# Fitting a minibinder to a Yip1 domain-containing protein

One glutamate on a helix of the target, a Yip1 domain-containing protein from Aquificota, met the starting minibinder in three ways: through an arginine salt bridge, a packed proline and backbone hydrogen bonds. Every structure and effect on binding here came from computation, not experiment.

Target: MIKVVLKLLFKPGEYWEEYLSLENSGWKYLIKYGLTLALIGPVLSFFSLKLQEGYSDIDALVYSVTTYFMDIATVIVFSFITSRFLKVDFSLLMKIYVGVNFPIWLSDIVDIYQPLRFLSNIGLLYSFYILWSGLGFIKQKDKFIWTALIHLVLYVSNATISELIATSPLVKKVLQNFN

Starting binder: QEPVLARFFSPEELRFYRRALDDAQEKILEDGSVDAFFKYMFLVFGLRLKYGKPAAATVRRIGRAQ

Computed backbone of the complex, before any changes:
Amino acid sequence: MIKVVLKLLFKPGEYWEEYLSLENSGWKYLIKYGLTLALIGPVLSFFSLKLQEGYSDIDALVYSVTTYFMDIATVIVFSFITSRFLKVDFSLLMKIYVGVNFPIWLSDIVDIYQPLRFLSNIGLLYSFYILWSGLGFIKQKDKFIWTALIHLVLYVSNATISELIATSPLVKKVLQNFN
Amino acid sequence: QEPVLARFFSPEELRFYRRALDDAQEKILEDGSVDAFFKYMFLVFGLRLKYGKPAAATVRRIGRAQ
């Protein structure tokens, strides 16, 4: 896992062919890399929000669970939308977009400490480079601007929905009924 | 006791962002306003660029009994 992540981050132009051959379906990439790496932010945020930002256990849990599932859903939605837009196999785009998210998910390590959290924006910026490189490998570089717009819109929509749900009185009320 | 994020805001900035976020959320939920959703979205993204996540949710909590 770590070796794959580092090779794609630092040598994407050379590594795409090997990276895409590691497993036979995009779902295996989502399970192997997505379910694990996307946990970094939610786990660290759960503790840092409680310790540094005054969140209750349930408020921190609602945020962390919501952002985790929104990150996974974003991969699925991006892969679907771009497969229709680019007329490229859904599974292939899922493999690529899991890799595009590597810098985003890894940069979430800064969520442990509030004054550093803005540095996660470097991960977002770097994800556009990985996207550009991946599109180049599948000979779709001419579609980069539109695909990058889809990536940005989904990132911001993910953020908006996650933070709306995290502050919703209804979601908190439902969850409190199960405690 | 107070969120660490509160150190980065003046009291006027906090009132502005809290009011703007609360008003936009209310219009989204009660009226289904697309304009309010985009306003909320731009506020969230702007706050994330400056302070990371979940800055908007934390700003809305500052100074409130929870």

Each mutant was built on and compared with the reference, the best design up to that point.

## The loop into helix 4

Pro54Leu replaced a binder loop proline that packed against target Leu49, Tyr63 and that glutamate, Glu163. Scoring suggested much poorer binding, and the mutant had no reliable pose. Proline's compact ring and restricted backbone probably shaped the loop to fit.

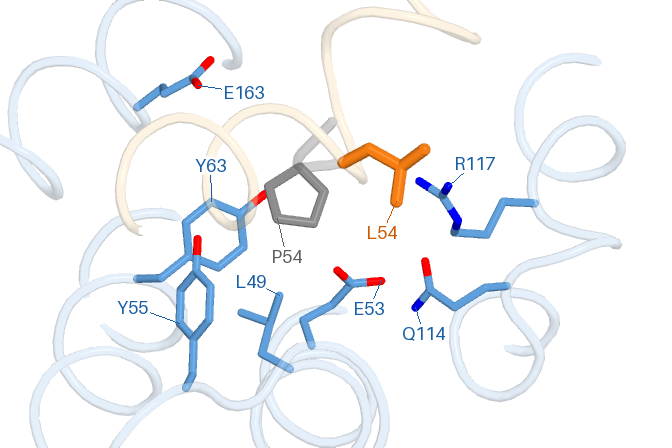
Pro54Leu near target Leu49, Tyr63 and Glu163, with the old side chain gray, the new one orange and target residues blue. Dashes in these pictures mark polar contacts in a single prediction; the text goes by what most predictions agree on, which may be fewer bonds.

Ala57Trp enlarged a binder residue that touched target Glu163 and hydrogen-bonded to it through the backbone. The predicted verdict was essentially unchanged binding. Tryptophan reached target Tyr55, Asp59, Tyr63, Ala166 and Thr167, but backbone bonds from binder Arg48 and Ala56 disappeared, perhaps cancelling the gain.

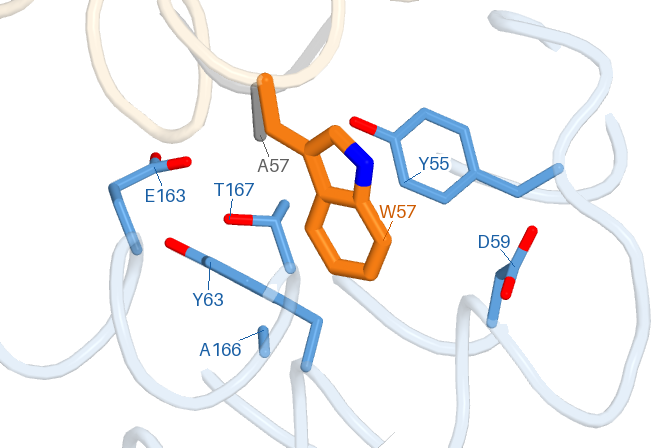
Ala57Trp among target Tyr55, Tyr63, Glu163 and Thr167.

## Helix 1

Binder Val4 packed on target Gln52, Gln114 and Pro115, with backbone hydrogen bonds to Gln52 and Glu53. Carrying Val4Arg, the binder was predicted to underperform the reference. Arginine only grazed Gln52, and neighboring binder residues 3 and 5 also let go of Glu53, suggesting that the whole segment had loosened.

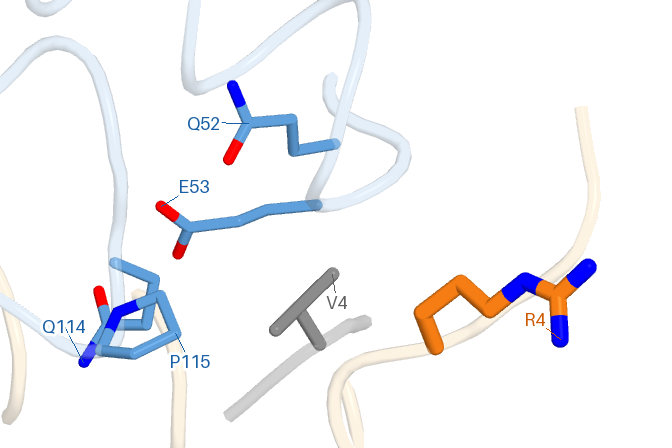
Val4Arg beside target Gln52, Glu53, Gln114 and Pro115.

Leu5Met changed the next binder residue, which touched target Gln114 and made a backbone bond to Glu53. The substitution was predicted to make the binder bind better. Methionine kept both contacts and added packing on Glu53, plausibly because its flexible, unbranched chain could lie along the polar side chains. This mutant became the reference.

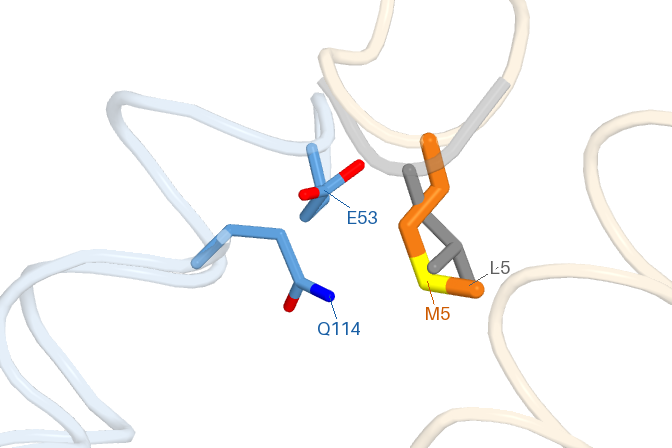
Leu5Met with target Glu53 and Gln114.

## Helix 3 and its following loop

Phe37Leu shrank a binder side chain resting on target Thr160 and Leu164. Predicted affinity was maintained. Leucine barely reached Thr160, so the ring's packing was apparently dispensable, though nothing was gained by removing it.

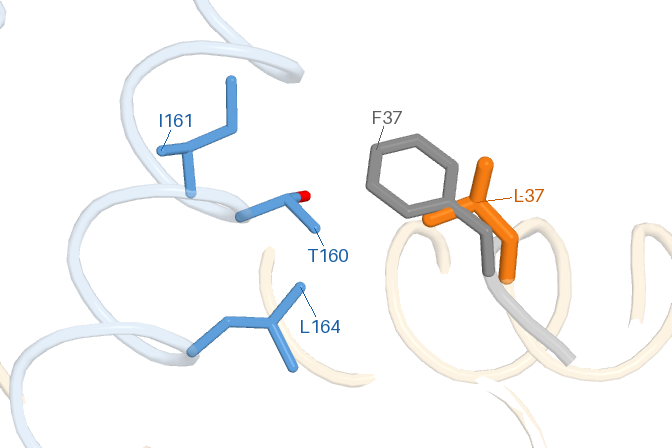
Phe37Leu opposite target Thr160, Ile161 and Leu164.

Lys53Val removed a binder lysine that formed a salt bridge with target Asp108, packed on Asp111 and bonded to Arg117 through its backbone. Scoring suggested far poorer binding. Valine retained only the backbone bond, and binder Met5 and Tyr51 lost touch with target Gln114. A short, branched hydrocarbon seemed ill suited to this acidic neighborhood.

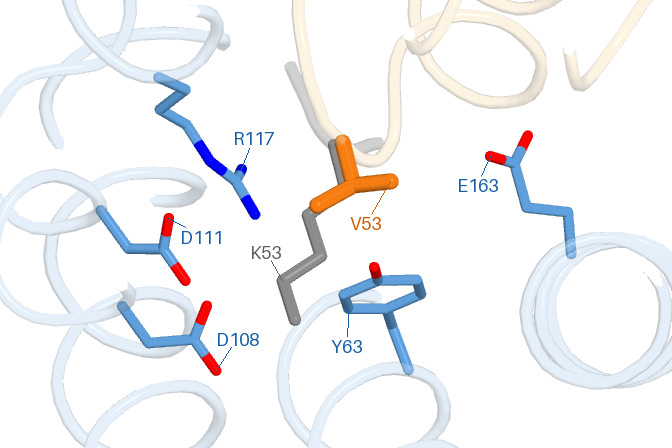
Lys53Val near target Asp108, Asp111 and Arg117.

## The N-terminal segment

Val4Glu put an acid at the binder position that lay against target Gln52, Glu53, Gln114 and Pro115. The computed verdict was about the same binding, so valine stayed. Glutamate lost Pro115 but preserved both backbone bonds, which arginine had not. Those bonds probably mattered more than a hydrophobic side chain.

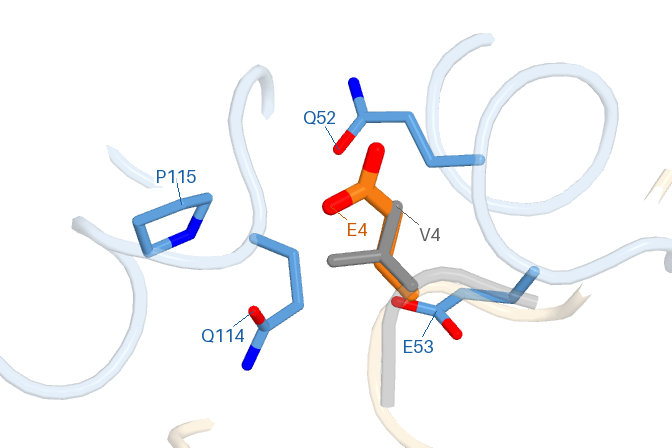
Val4Glu beside target Gln52, Glu53, Gln114 and Pro115.

Binder Pro3 packed against target Glu53. With Pro3Glu, the modelled binder fell far short of the reference. The glutamate made no lasting contact, and binder Val4 lost both backbone bonds. Added flexibility or repulsion from Glu53 could have unseated the segment.

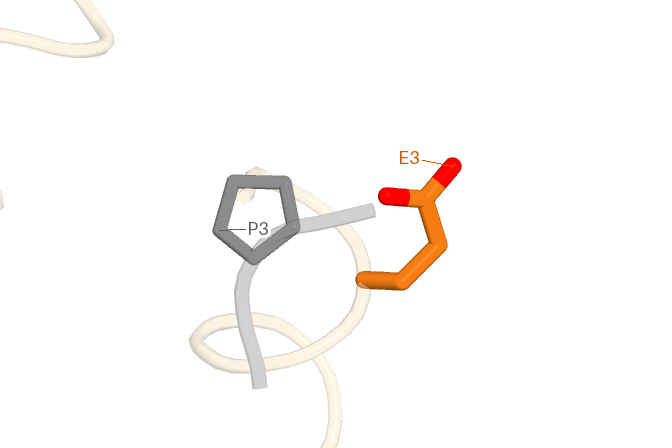
Pro3Glu with the old binder laid onto the new pose, where no target residue is close enough to be drawn.

## The middle of helix 3

Phe45Asp exchanged a binder ring that packed on target Tyr155 and Val156 for a small acid. This was predicted to strengthen binding. Aspartate still touched Val156 and added a hydrogen bond to Thr160, while binder Arg48 gained bonds to the side chain and backbone of Tyr155. Removing the ring may have made room for this polar network, which apparently outweighed the loss of binder Lys53's salt bridge to Asp108. The mutant became the reference.

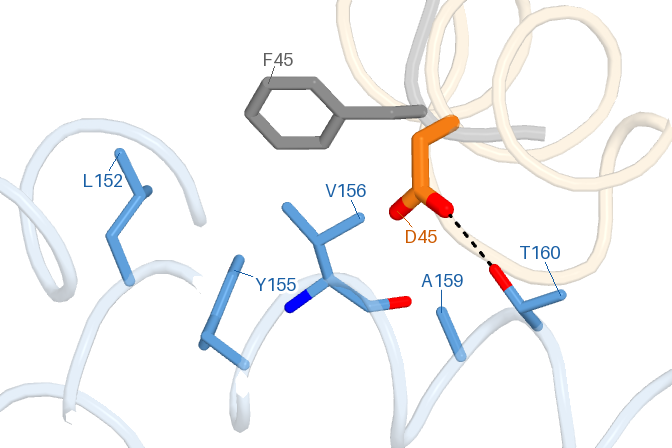
Phe45Asp facing target Tyr155, Val156 and Thr160.

## Helix 4 and the N-terminus

Gln1Glu, Arg7Pro and Arg61Glu came together. Binder Gln1 and Arg7 had only brushed target Leu51 and Pro115, respectively, whereas Arg61 packed on Tyr55, bonded to the Gly54 backbone and paired with Asp59. Predicted affinity decreased sharply. Positions 1 and 7 made no steady contact, and Glu61 kept the packing but now faced Asp59 with a like charge. That reversal was a plausible cause, but proline could also have disturbed helix 1, and no substitution was tested alone.

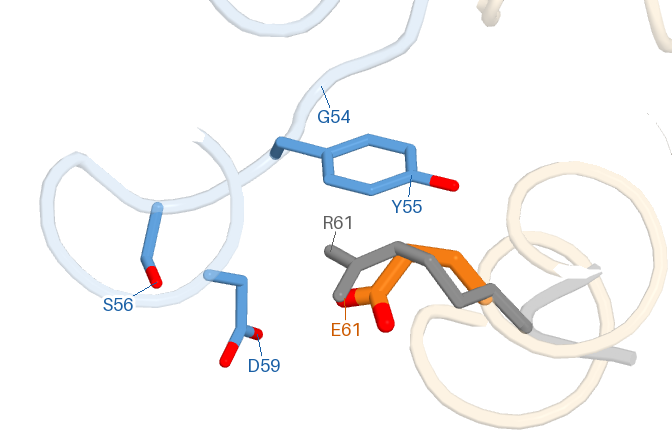
Arg61Glu near target Gly54, Tyr55, Ser56 and Asp59.

Thr58Glu replaced a binder threonine that packed on target Glu53 and Tyr55 and hydrogen-bonded to the latter. Scoring suggested much weaker binding. Glutamate found a salt bridge with target Arg117, but lost Tyr55 and sat close to Glu53's negative charge. The new ion pair was apparently poor compensation for threonine's close fit.

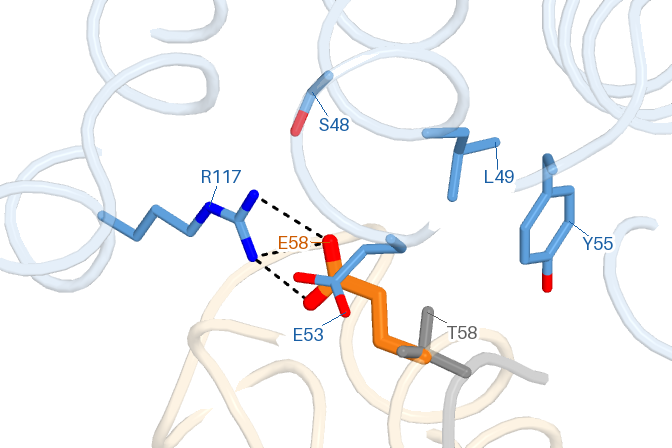
Thr58Glu among target Leu49, Glu53, Tyr55 and Arg117.

## Helix 3 against target Leu164

Tyr40Ala removed a binder ring spanning target Thr160, Glu163 and Leu164. The predicted verdict was greatly reduced binding, with no dependable pose. A methyl group presumably left too much of this surface uncovered.

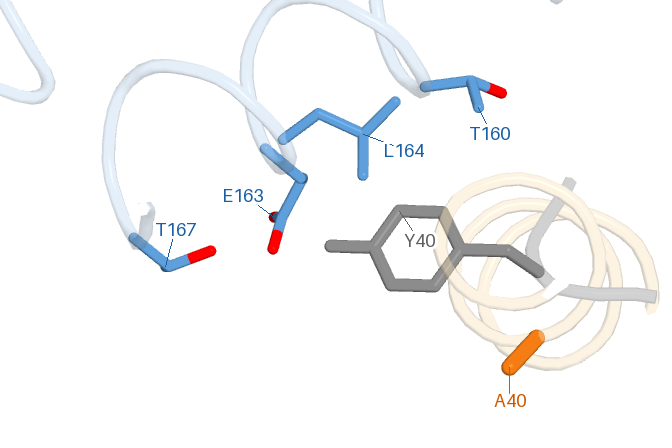
Tyr40Ala laid onto the earlier design's pose, beside target Thr160, Glu163 and Leu164.

Tyr40Lys offered the same target patch a long, positive side chain. This mutant also trailed the reference badly in predicted binding and had no convincing pose. Although lysine could in principle pair with Glu163, the two substitutions together pointed to a need for tyrosine's broad, flat surface.

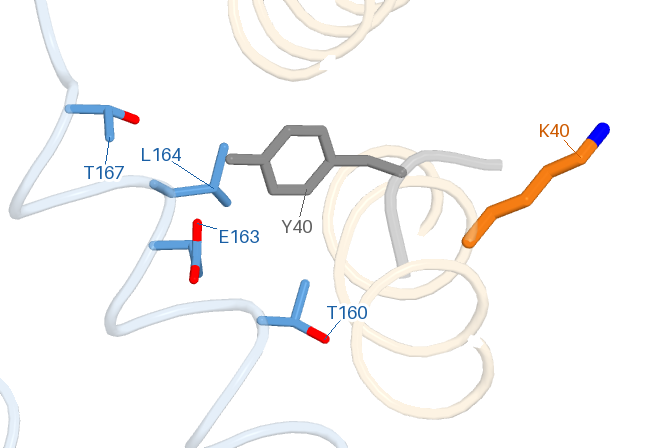
Tyr40Lys laid onto the earlier design's pose, beside target Thr160, Glu163 and Leu164.

## The central loop and both termini

Glu2Pro, Lys53Arg and Gln66Leu were introduced together. Binder Glu2 skimmed target Gln52, Gln66 had no steady partner, and Lys53 by now only grazed target Tyr63, Arg117 and Ala159. The combination was predicted to bind better and became the reference. Contacts at the termini were unchanged, but Arg53 packed on target Thr67, formed a salt bridge with Asp71, and hydrogen-bonded to Asn158 and, through the backbone, Arg117. Arginine's reach and multiple donors made it the likeliest contributor, though its effect was not isolated.

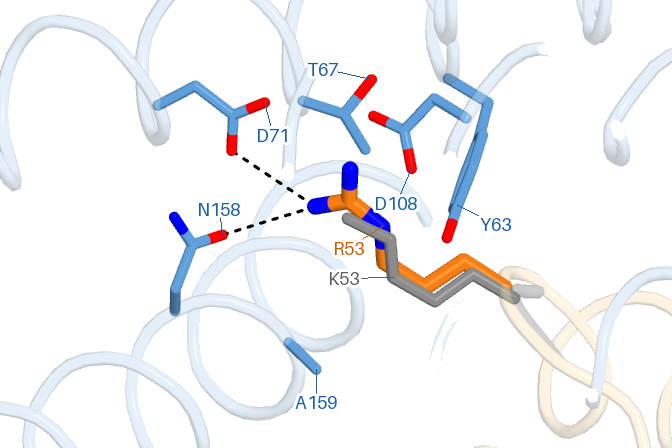
Lys53Arg among target Thr67, Asp71, Asp108 and Asn158.

## Close contacts on helices 3 and 1

Val44Ala trimmed a binder side chain nestled against target Ala159 and Glu163. Predicted affinity dropped steeply, and no trustworthy pose emerged. Valine's two methyl groups probably filled a space between the helices that alanine could not.

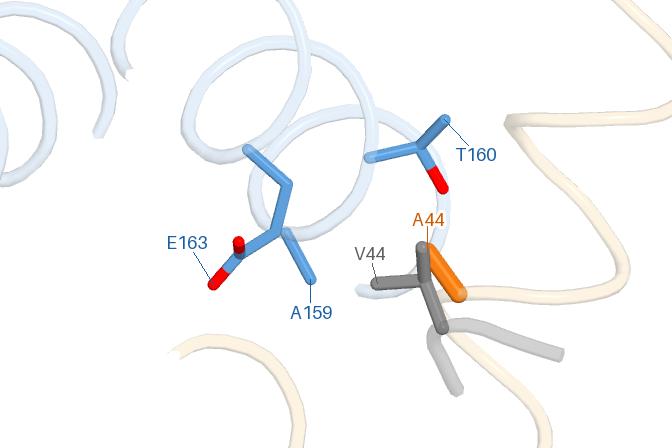
Val44Ala opposite target Ala159, Thr160 and Glu163.

Val4Pro altered the binder residue still packing on target Gln52 and Pro115, with backbone bonds to Gln52 and Glu53. Scoring suggested far poorer binding. Proline touched Gln52 and Glu53, but both bonds vanished, as did binder Met5's bond to Glu53. Proline has no backbone NH to donate, and the result fitted the arginine and glutamate mutants: predicted binding held only where these bonds survived.

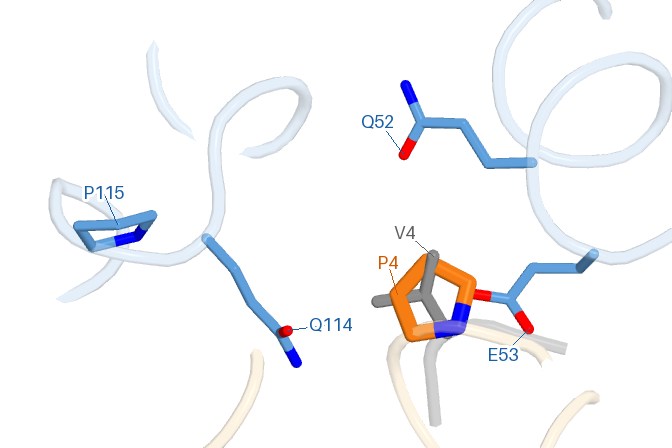
Val4Pro beside target Gln52, Glu53, Gln114 and Pro115.

## What the target asks of a binder

The best design carried Glu2Pro, Leu5Met, Phe45Asp, Lys53Arg and Gln66Leu. It had a confidently modelled interface and was predicted to bind far better than the start.

Final binder: QPPVMARFFSPEELRFYRRALDDAQEKILEDGSVDAFFKYMFLVDGLRLKYGRPAAATVRRIGRAL

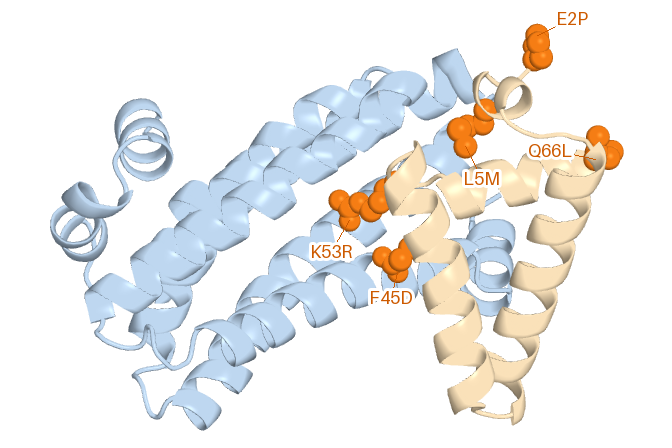
The final complex, with the target pale blue, the binder pale orange and side chains that differ from the start as orange spheres.

Along target residues 155 to 164, the predictions favored a broad ring at binder position 40, valine's bulk at 44 and a small hydrogen-bonding acid at 45. Around target Gln52 and Glu53, they favored Pro3, Met5 and a residue at 4 that preserved the backbone bonds, either valine or glutamate.

In the loop and helix 4, they favored a long positive side chain at binder position 53, probably arginine reaching target Asp71, along with Pro54 and Thr58 against target Tyr63 and Tyr55, respectively. Arg61 opposite target Asp59 also looked worth keeping, on less direct evidence. Binder positions 37 and 57 tolerated size changes without benefit.

The predictions argued against shrinking binder residues 40 or 44, putting lysine at 40 or valine at 53, and replacing the prolines at 3 and 54. They also disfavored arginine or proline at 4, and acids at 3 or 58 beside target Glu53.